Binder design against a Clostridium YokE-like PH domain-containing protein

The target is a YokE-like PH domain-containing protein from Clostridium.

Target sequence: MRKDIEDLIENLKLPTLGFESNYKCAEEYLTPDEKVLFIYPGSGGISEIKRDENFVPIQLNLENKKQGIFVITTNRIFHASSILGEGFEQIDKEEIVTYRAFKSQLAARIMEIFSNTRVLEVELSYKKQFVKAAGKAVMFLIDSESSSEI

Starting binder sequence: MSEEDRRLIEMGEELGEEMVEYFVGPDAKSARVRVRVSERDGVRGALIEVNAVDKRNNETEIAAWVPEKDLEEGTKSRRSRVRLINRLFALAPR

All structures and binding outcomes here are computed predictions, not measurements.

The first variant changes the binder by Arg40Tyr + Asn58His + Leu91Phe. Arg40, in a loop, hydrogen-bonds to the backbone of target Lys93 and Ile96, while Asn58 in strand 3 and Leu91 in another loop only graze target Lys103 and Pro57, respectively. The predicted consequence is much weaker binding. Tyr40 bonds to the backbone of target Lys93 and Glu94, His58 settles against target Lys103, and Phe91 stays peripheral. Losing the arginine may be costly, but the three changes cannot be separated, and none is kept.

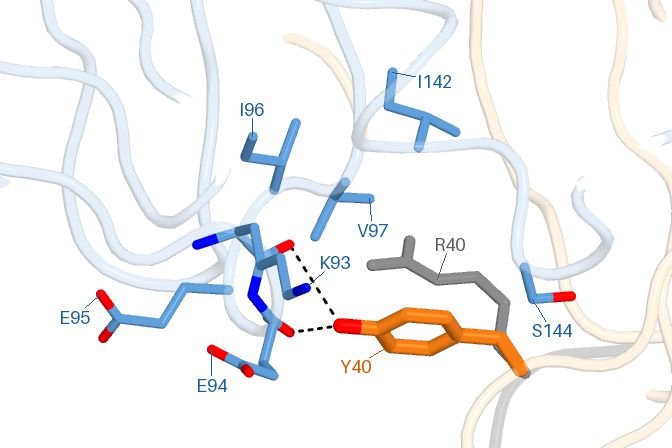
Arg40Tyr near target Lys93, Glu94 and Ile96, with the old side chain gray, the new one orange and target residues blue. These views use one predicted model apiece and draw its polar contacts as dashes; the text follows the consensus of the predictions, so the two can differ.

Arg40Lys alone replaces the same backbone-binding arginine. Relative to the best design so far, still the starting one, it probably binds about the same. Lys40 loses the hydrogen bonds and only brushes target Lys93, Glu94, Ile96 and Ile142. This suggests that a long, positive side chain matters more here than those particular bonds. Arginine stays.

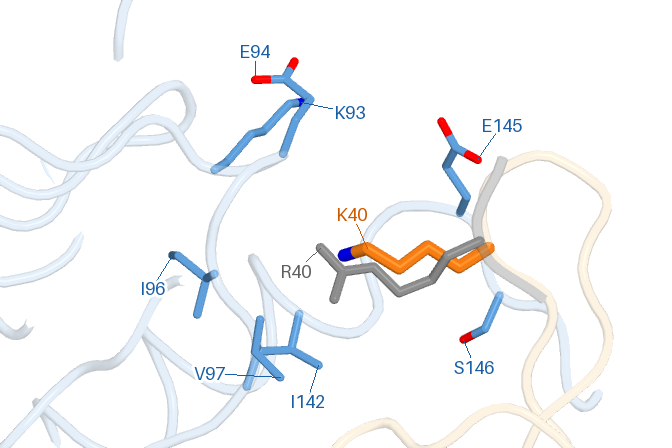
Arg40Lys with target Lys93, Glu94, Ile96 and Ile142.

Ala63His falls in binder strand 3, where the alanine pairs its backbone with target Tyr99 and rests against that residue and Met139. In the model, the change appears to compromise binding. His63 keeps those contacts and adds hydrogen bonds to target Thr98 and Tyr99, but binder Glu49 leaves target Met139, and binder Ala64 and Leu88 lose contacts with Thr98. A rigid, polar ring may fit here only at its neighbours' expense, and it is dropped.

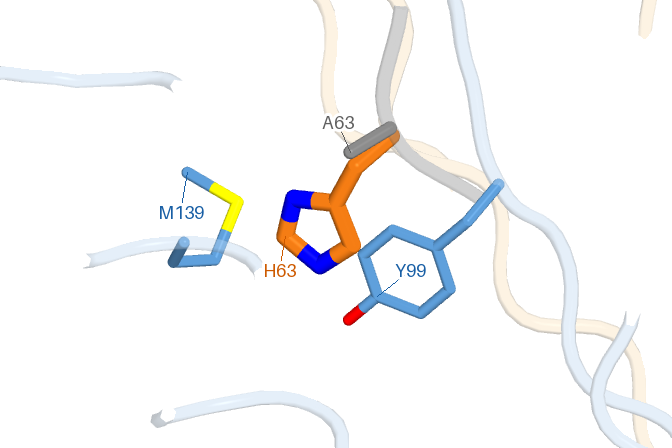
Ala63His with target Tyr99 and Met139.

Arg40Val puts a short, branched side chain where arginine reaches the backbone of target Lys93 and Ile96. It makes predicted binding much weaker. Val40 has only glancing contact with target Ile142 and Ser144, and presumably lacks the reach and charge that arginine and lysine share. It is not kept.

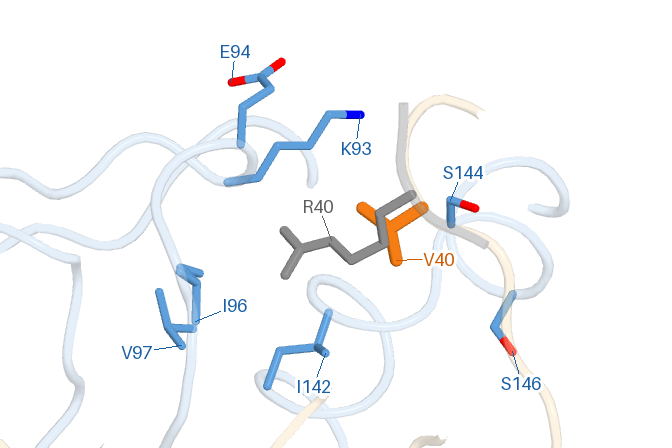
Arg40Val with target Lys93, Ile96, Ile142 and Ser144.

Next is Glu59Gln, at a strand 3 glutamate that forms a salt bridge with target Lys128. Here the prediction is that binding holds. Gln59 gives up the bridge and lies loosely beside target Ala101, Phe102 and Lys103, while binder Leu47 picks up target Ile142. The bridge seems to be worth little on balance, as is common for charge pairs that compete with water. Glutamate remains.

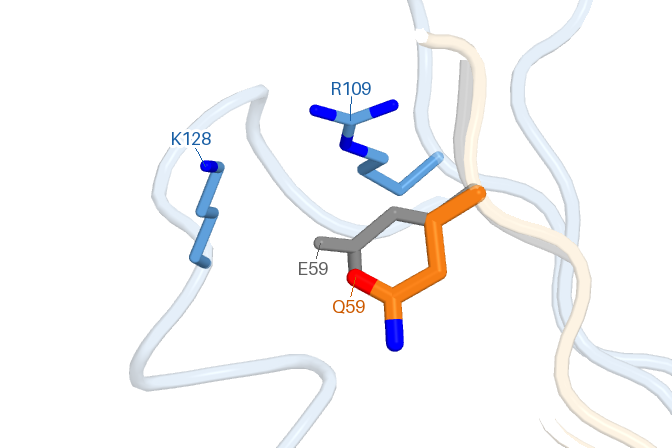
Glu59Gln with target Arg109 and Lys128.

Phe89Asn alters binder helix 3, where the phenylalanine lies against target Thr98, Arg100 and Phe114. Compared with the best design so far, it is expected to bind far worse. Asn89 leaves that patch and makes a backbone hydrogen bond with target Arg51, the binder shifts on the target, and binder Phe23 parts from Arg100. The ring probably anchors the binder in a way a small amide cannot, so Phe89 stays.

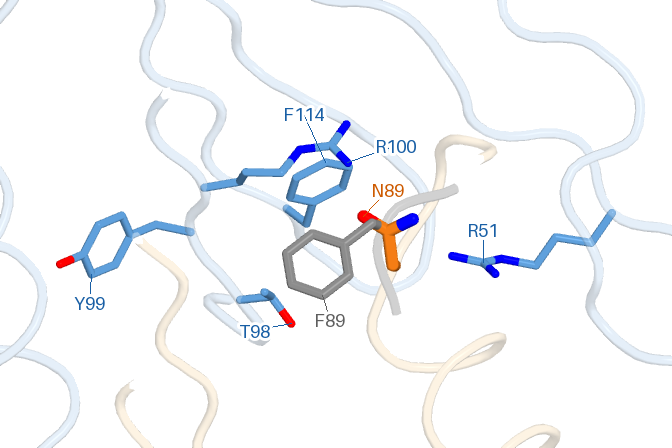
Phe89Asn with target Arg51, Thr98, Arg100 and Phe114.

Arg40Ile again replaces the arginine bonded to the backbone of target Lys93 and Ile96. By the computation, it appears to weaken binding. Ile40 merely skims target Glu145, although binder Ser38 and Glu39 find hydrogen bonds to target Ser146 and Ser147. These may explain why the cost is smaller than with valine, but a hydrocarbon still looks a poor substitute for a long cation. The starting design stands.

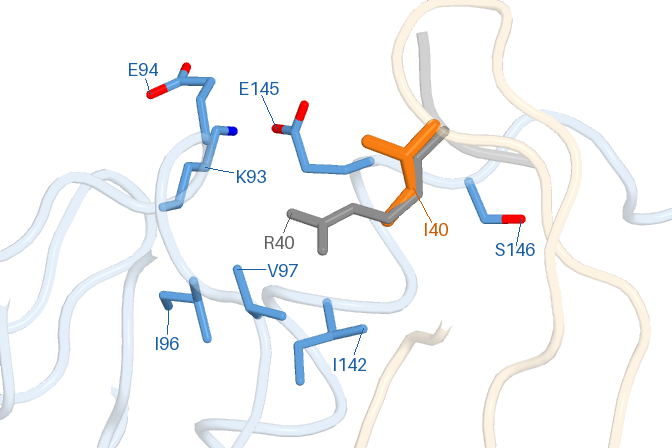
Arg40Ile with target Lys93, Ile96, Glu145 and Ser146.

Ala63Met lengthens the strand 3 residue that sits against target Tyr99 and Met139. It makes modelled binding stronger. Met63 preserves the backbone pairing and the alanine's contacts, and extends to target Thr98 and Ile142, while binder Leu47 loses touch with target Asp143. Unlike histidine, methionine is flexible and nonpolar, so it can probably mould itself to the hydrophobic surface between the target's strand and helix. This becomes the best design so far.

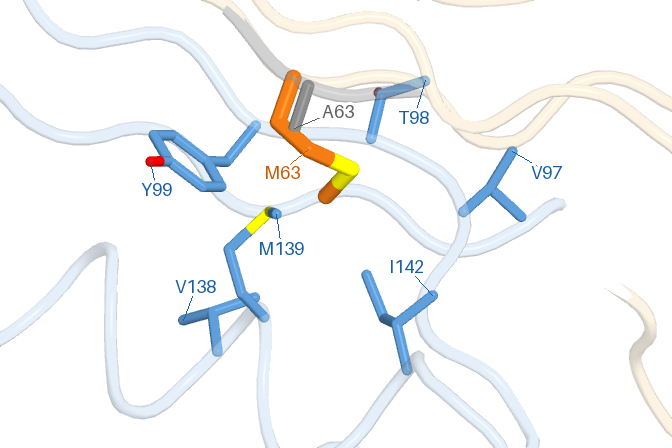
Ala63Met with target Thr98, Tyr99, Met139 and Ile142.

On that background comes Phe23Trp + Arg36Tyr + Glu59Lys. Binder Phe23, in helix 1, leans on target Arg100, and Arg36, in strand 1, forms a salt bridge with target Asp143. Glu59 pairs with target Lys128 and here also has a backbone hydrogen bond with target Arg109. The computed result is a large loss of binding. Trp23 still meets Arg100, Tyr36 trades its bridge for contact with target Met139, and Lys59 puts a positive charge next to Lys128. Binder Glu39 also ends up near the like-charged target Glu145. Poorer electrostatics is a plausible cause, though no single change can be blamed. All three are discarded.

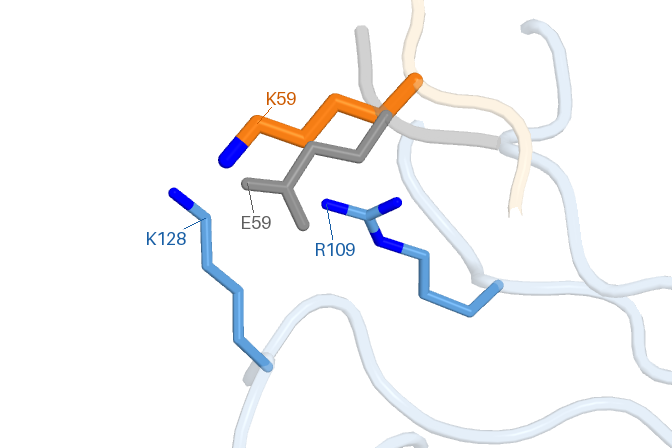
Glu59Lys with target Arg109 and Lys128.

Ala64Leu enlarges a strand 3 alanine that touches target Thr98. Relative to the best design so far, it is predicted to bind worse. Leu64 still touches Thr98, but binder Trp65 loses its backbone pairing with target Val97, and binder Met63 and Leu88 lose contacts with Thr98. The extra bulk probably pries this end of the paired strands apart, which new contacts around target Asp143 and Ser144 do not seem to offset. Alanine is retained.

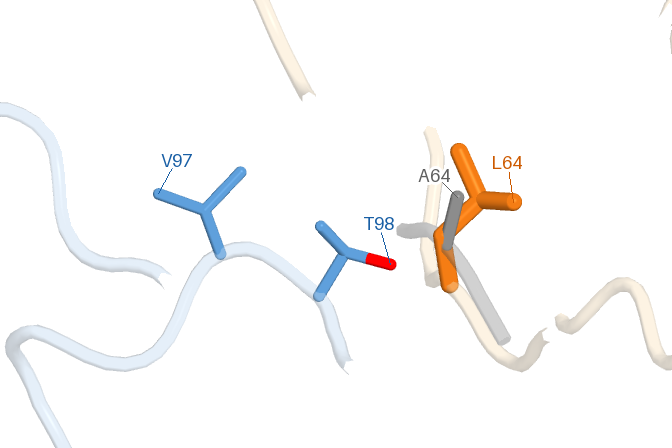
Ala64Leu with target Val97 and Thr98.

Leu91Arg replaces a loop leucine that hardly reaches target Pro57. In the prediction, it appears to boost binding. The contacts do not explain this well: Arg91 sits near target Arg100, a like charge, and the only gain is that binder Leu47 returns to target Asp143. Arg91 joins Met63 in the best design so far.

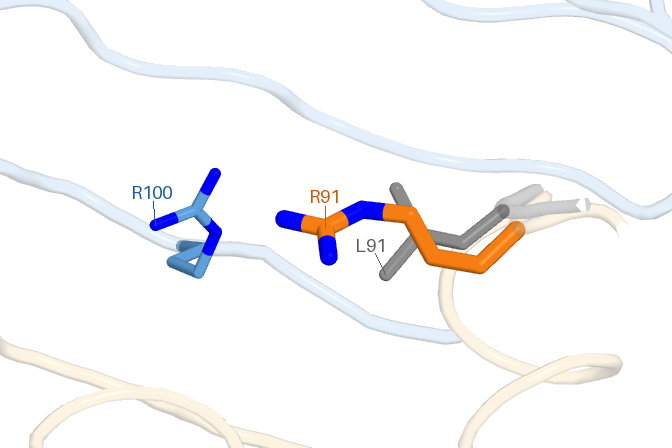
Leu91Arg with target Arg100.

Phe89Leu puts a smaller hydrophobic residue in place of the ring that covers target Thr98, Arg100 and Phe114. It makes computed binding much weaker. Leu89 holds on to Thr98 and Phe114 but not Arg100. Binder Phe23 also loses Arg100, as it does with Phe89Asn, and binder Glu59 loses its salt bridge. Hydrophobicity alone seems insufficient, perhaps because a broad aromatic face is what suits the target arginine. Phe89 stays.

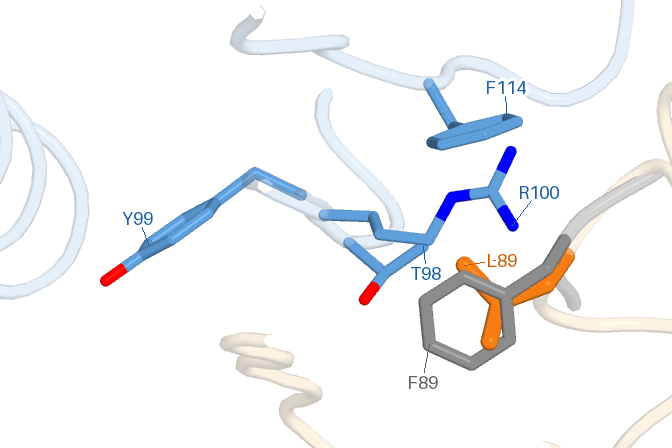
Phe89Leu with target Thr98, Arg100 and Phe114.

Glu59Gln + Met63Phe + Phe89Leu changes the binder's partner for target Lys128, the methionine spanning target Thr98, Tyr99, Met139 and Ile142, and the ring on target Thr98, Arg100 and Phe114. The effect on predicted binding is a steep decline. Gln59 hydrogen-bonds to target Lys103 and Arg109, Phe63 keeps only Tyr99 and Met139, and Leu89 again misses Arg100. Phe89Leu alone could account for the result, so it says little about phenylalanine at binder position 63. Nothing is carried forward.

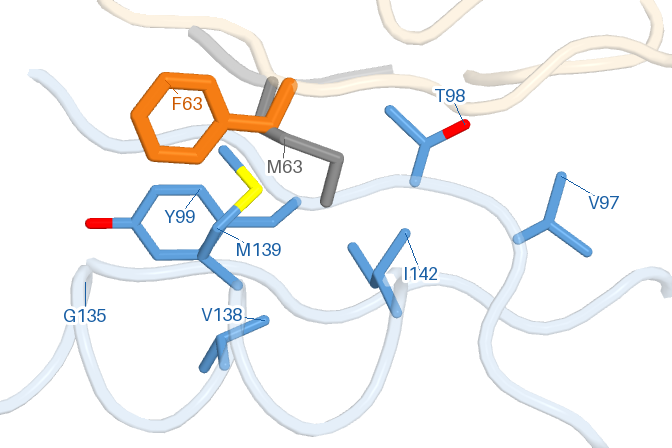
Met63Phe with target Thr98, Tyr99, Met139 and Ile142.

Ser38Val + Arg40Gln + Glu59Gln starts from a loop serine hydrogen-bonded to target Asp143, an arginine that binds the backbone of target Lys93 and Ile96 and lies along Ile142, and the glutamate paired with target Lys128. Against the best design so far, it is expected to bind worse. Val38 touches Asp143 without a hydrogen bond, and both glutamines make only faint contact. Since Glu59Gln alone is about neutral in the starting design, suspicion falls on the loop, perhaps on the charge lost at position 40, though that is not isolated. The set is dropped.

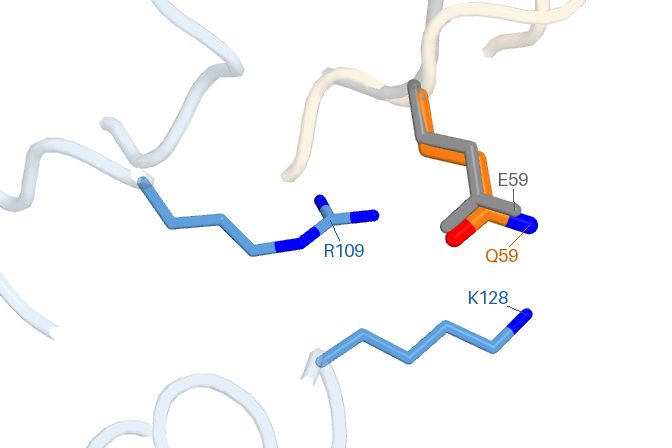
Glu59Gln beside target Arg109 and Lys128.

Ser38Pro + Asn86Asp + Ala92Leu replaces the serine bonded to target Asp143, a helix 3 asparagine that grazes target Pro57, and a loop alanine just within reach of target Pro57 and Ile58. As modelled, the combination appears to improve binding. Pro38 rests against Asp143, Asp86 remains marginal, and Leu92 spreads over target Pro57, Ile58 and Gln59, while binder Pro93 leaves target Val56. The leucine may bury more surface and the new proline may stiffen its loop, but the credit cannot be divided. All three enter the best design so far.

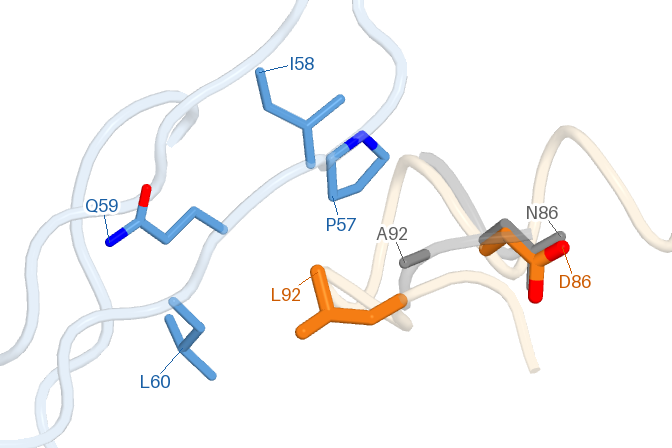
Ala92Leu and Asn86Asp with target Pro57, Ile58, Gln59 and Leu60.

Ile62Val + Ala64Val + Leu92Gly alters two strand 3 residues, which contact target Arg100 and Thr98 respectively, and the leucine lying across target Pro57, Ile58 and Gln59. It makes predicted binding much weaker. Val62 scarcely reaches Arg100, Val64 stays on Thr98 while binder Leu88 comes away from it, and Gly92 exchanges side-chain packing for a backbone hydrogen bond with Pro57. Lost packing and crowding at position 64 could both contribute. These changes are not kept.

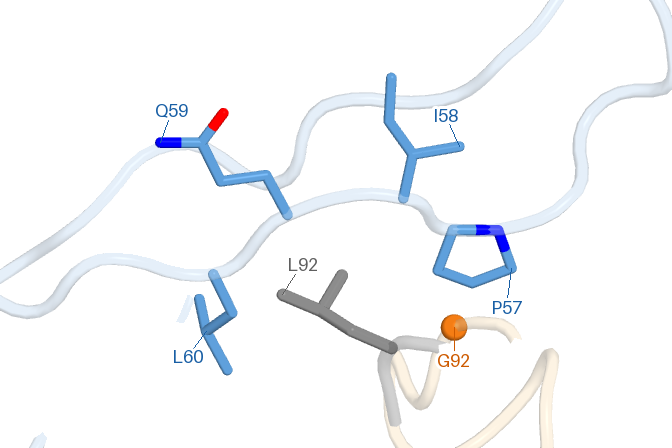
Leu92Gly with target Pro57, Ile58, Gln59 and Leu60.

The best design overall carries Ser38Pro + Ala63Met + Asn86Asp + Leu91Arg + Ala92Leu. It is predicted to bind far better than the starting design, and its interface is modelled with confidence.

Final binder sequence: MSEEDRRLIEMGEELGEEMVEYFVGPDAKSARVRVRVPERDGVRGALIEVNAVDKRNNETEIMAWVPEKDLEEGTKSRRSRVRLIDRLFARLPR

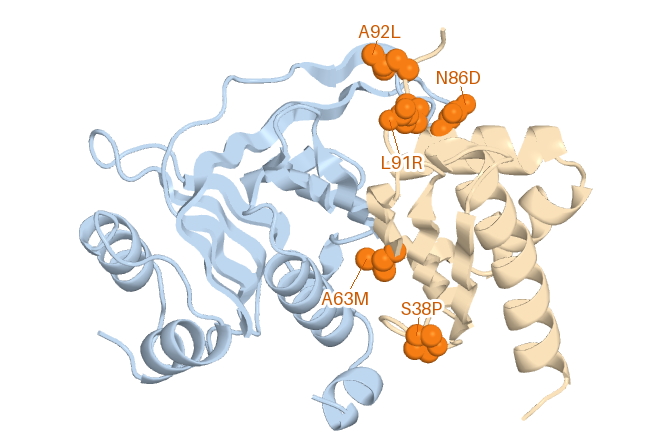
The whole final complex, with the target pale blue, the binder pale orange and the side chains that differ from the start as orange spheres.

Against this target, the predictions favor a binder strand whose residues 61, 63 and 65 pair with the backbone of target Ala101, Tyr99 and Val97. Along that strand, they prefer a flexible, nonpolar methionine at 63, reaching target Met139 and Ile142, and a small alanine at 64, beside target Thr98. Elsewhere they favor an aromatic ring at binder position 89, against target Thr98, Arg100 and Phe114, and a long, positive side chain at binder position 40, near the backbone of target Lys93 and Ile96. Binder Arg91 helps for unclear reasons, and Pro38, Asp86 and Leu92 are supported only as a group. Binder position 59 accepts glutamate or glutamine.

The predictions disfavor branched hydrophobic residues at binder position 40, histidine at 63, added bulk at 64 and loss of the ring at 89. More tentatively, since the changes come together, they argue against placing a positive charge beside target Lys128 or giving up the salt bridge from binder Arg36 to target Asp143.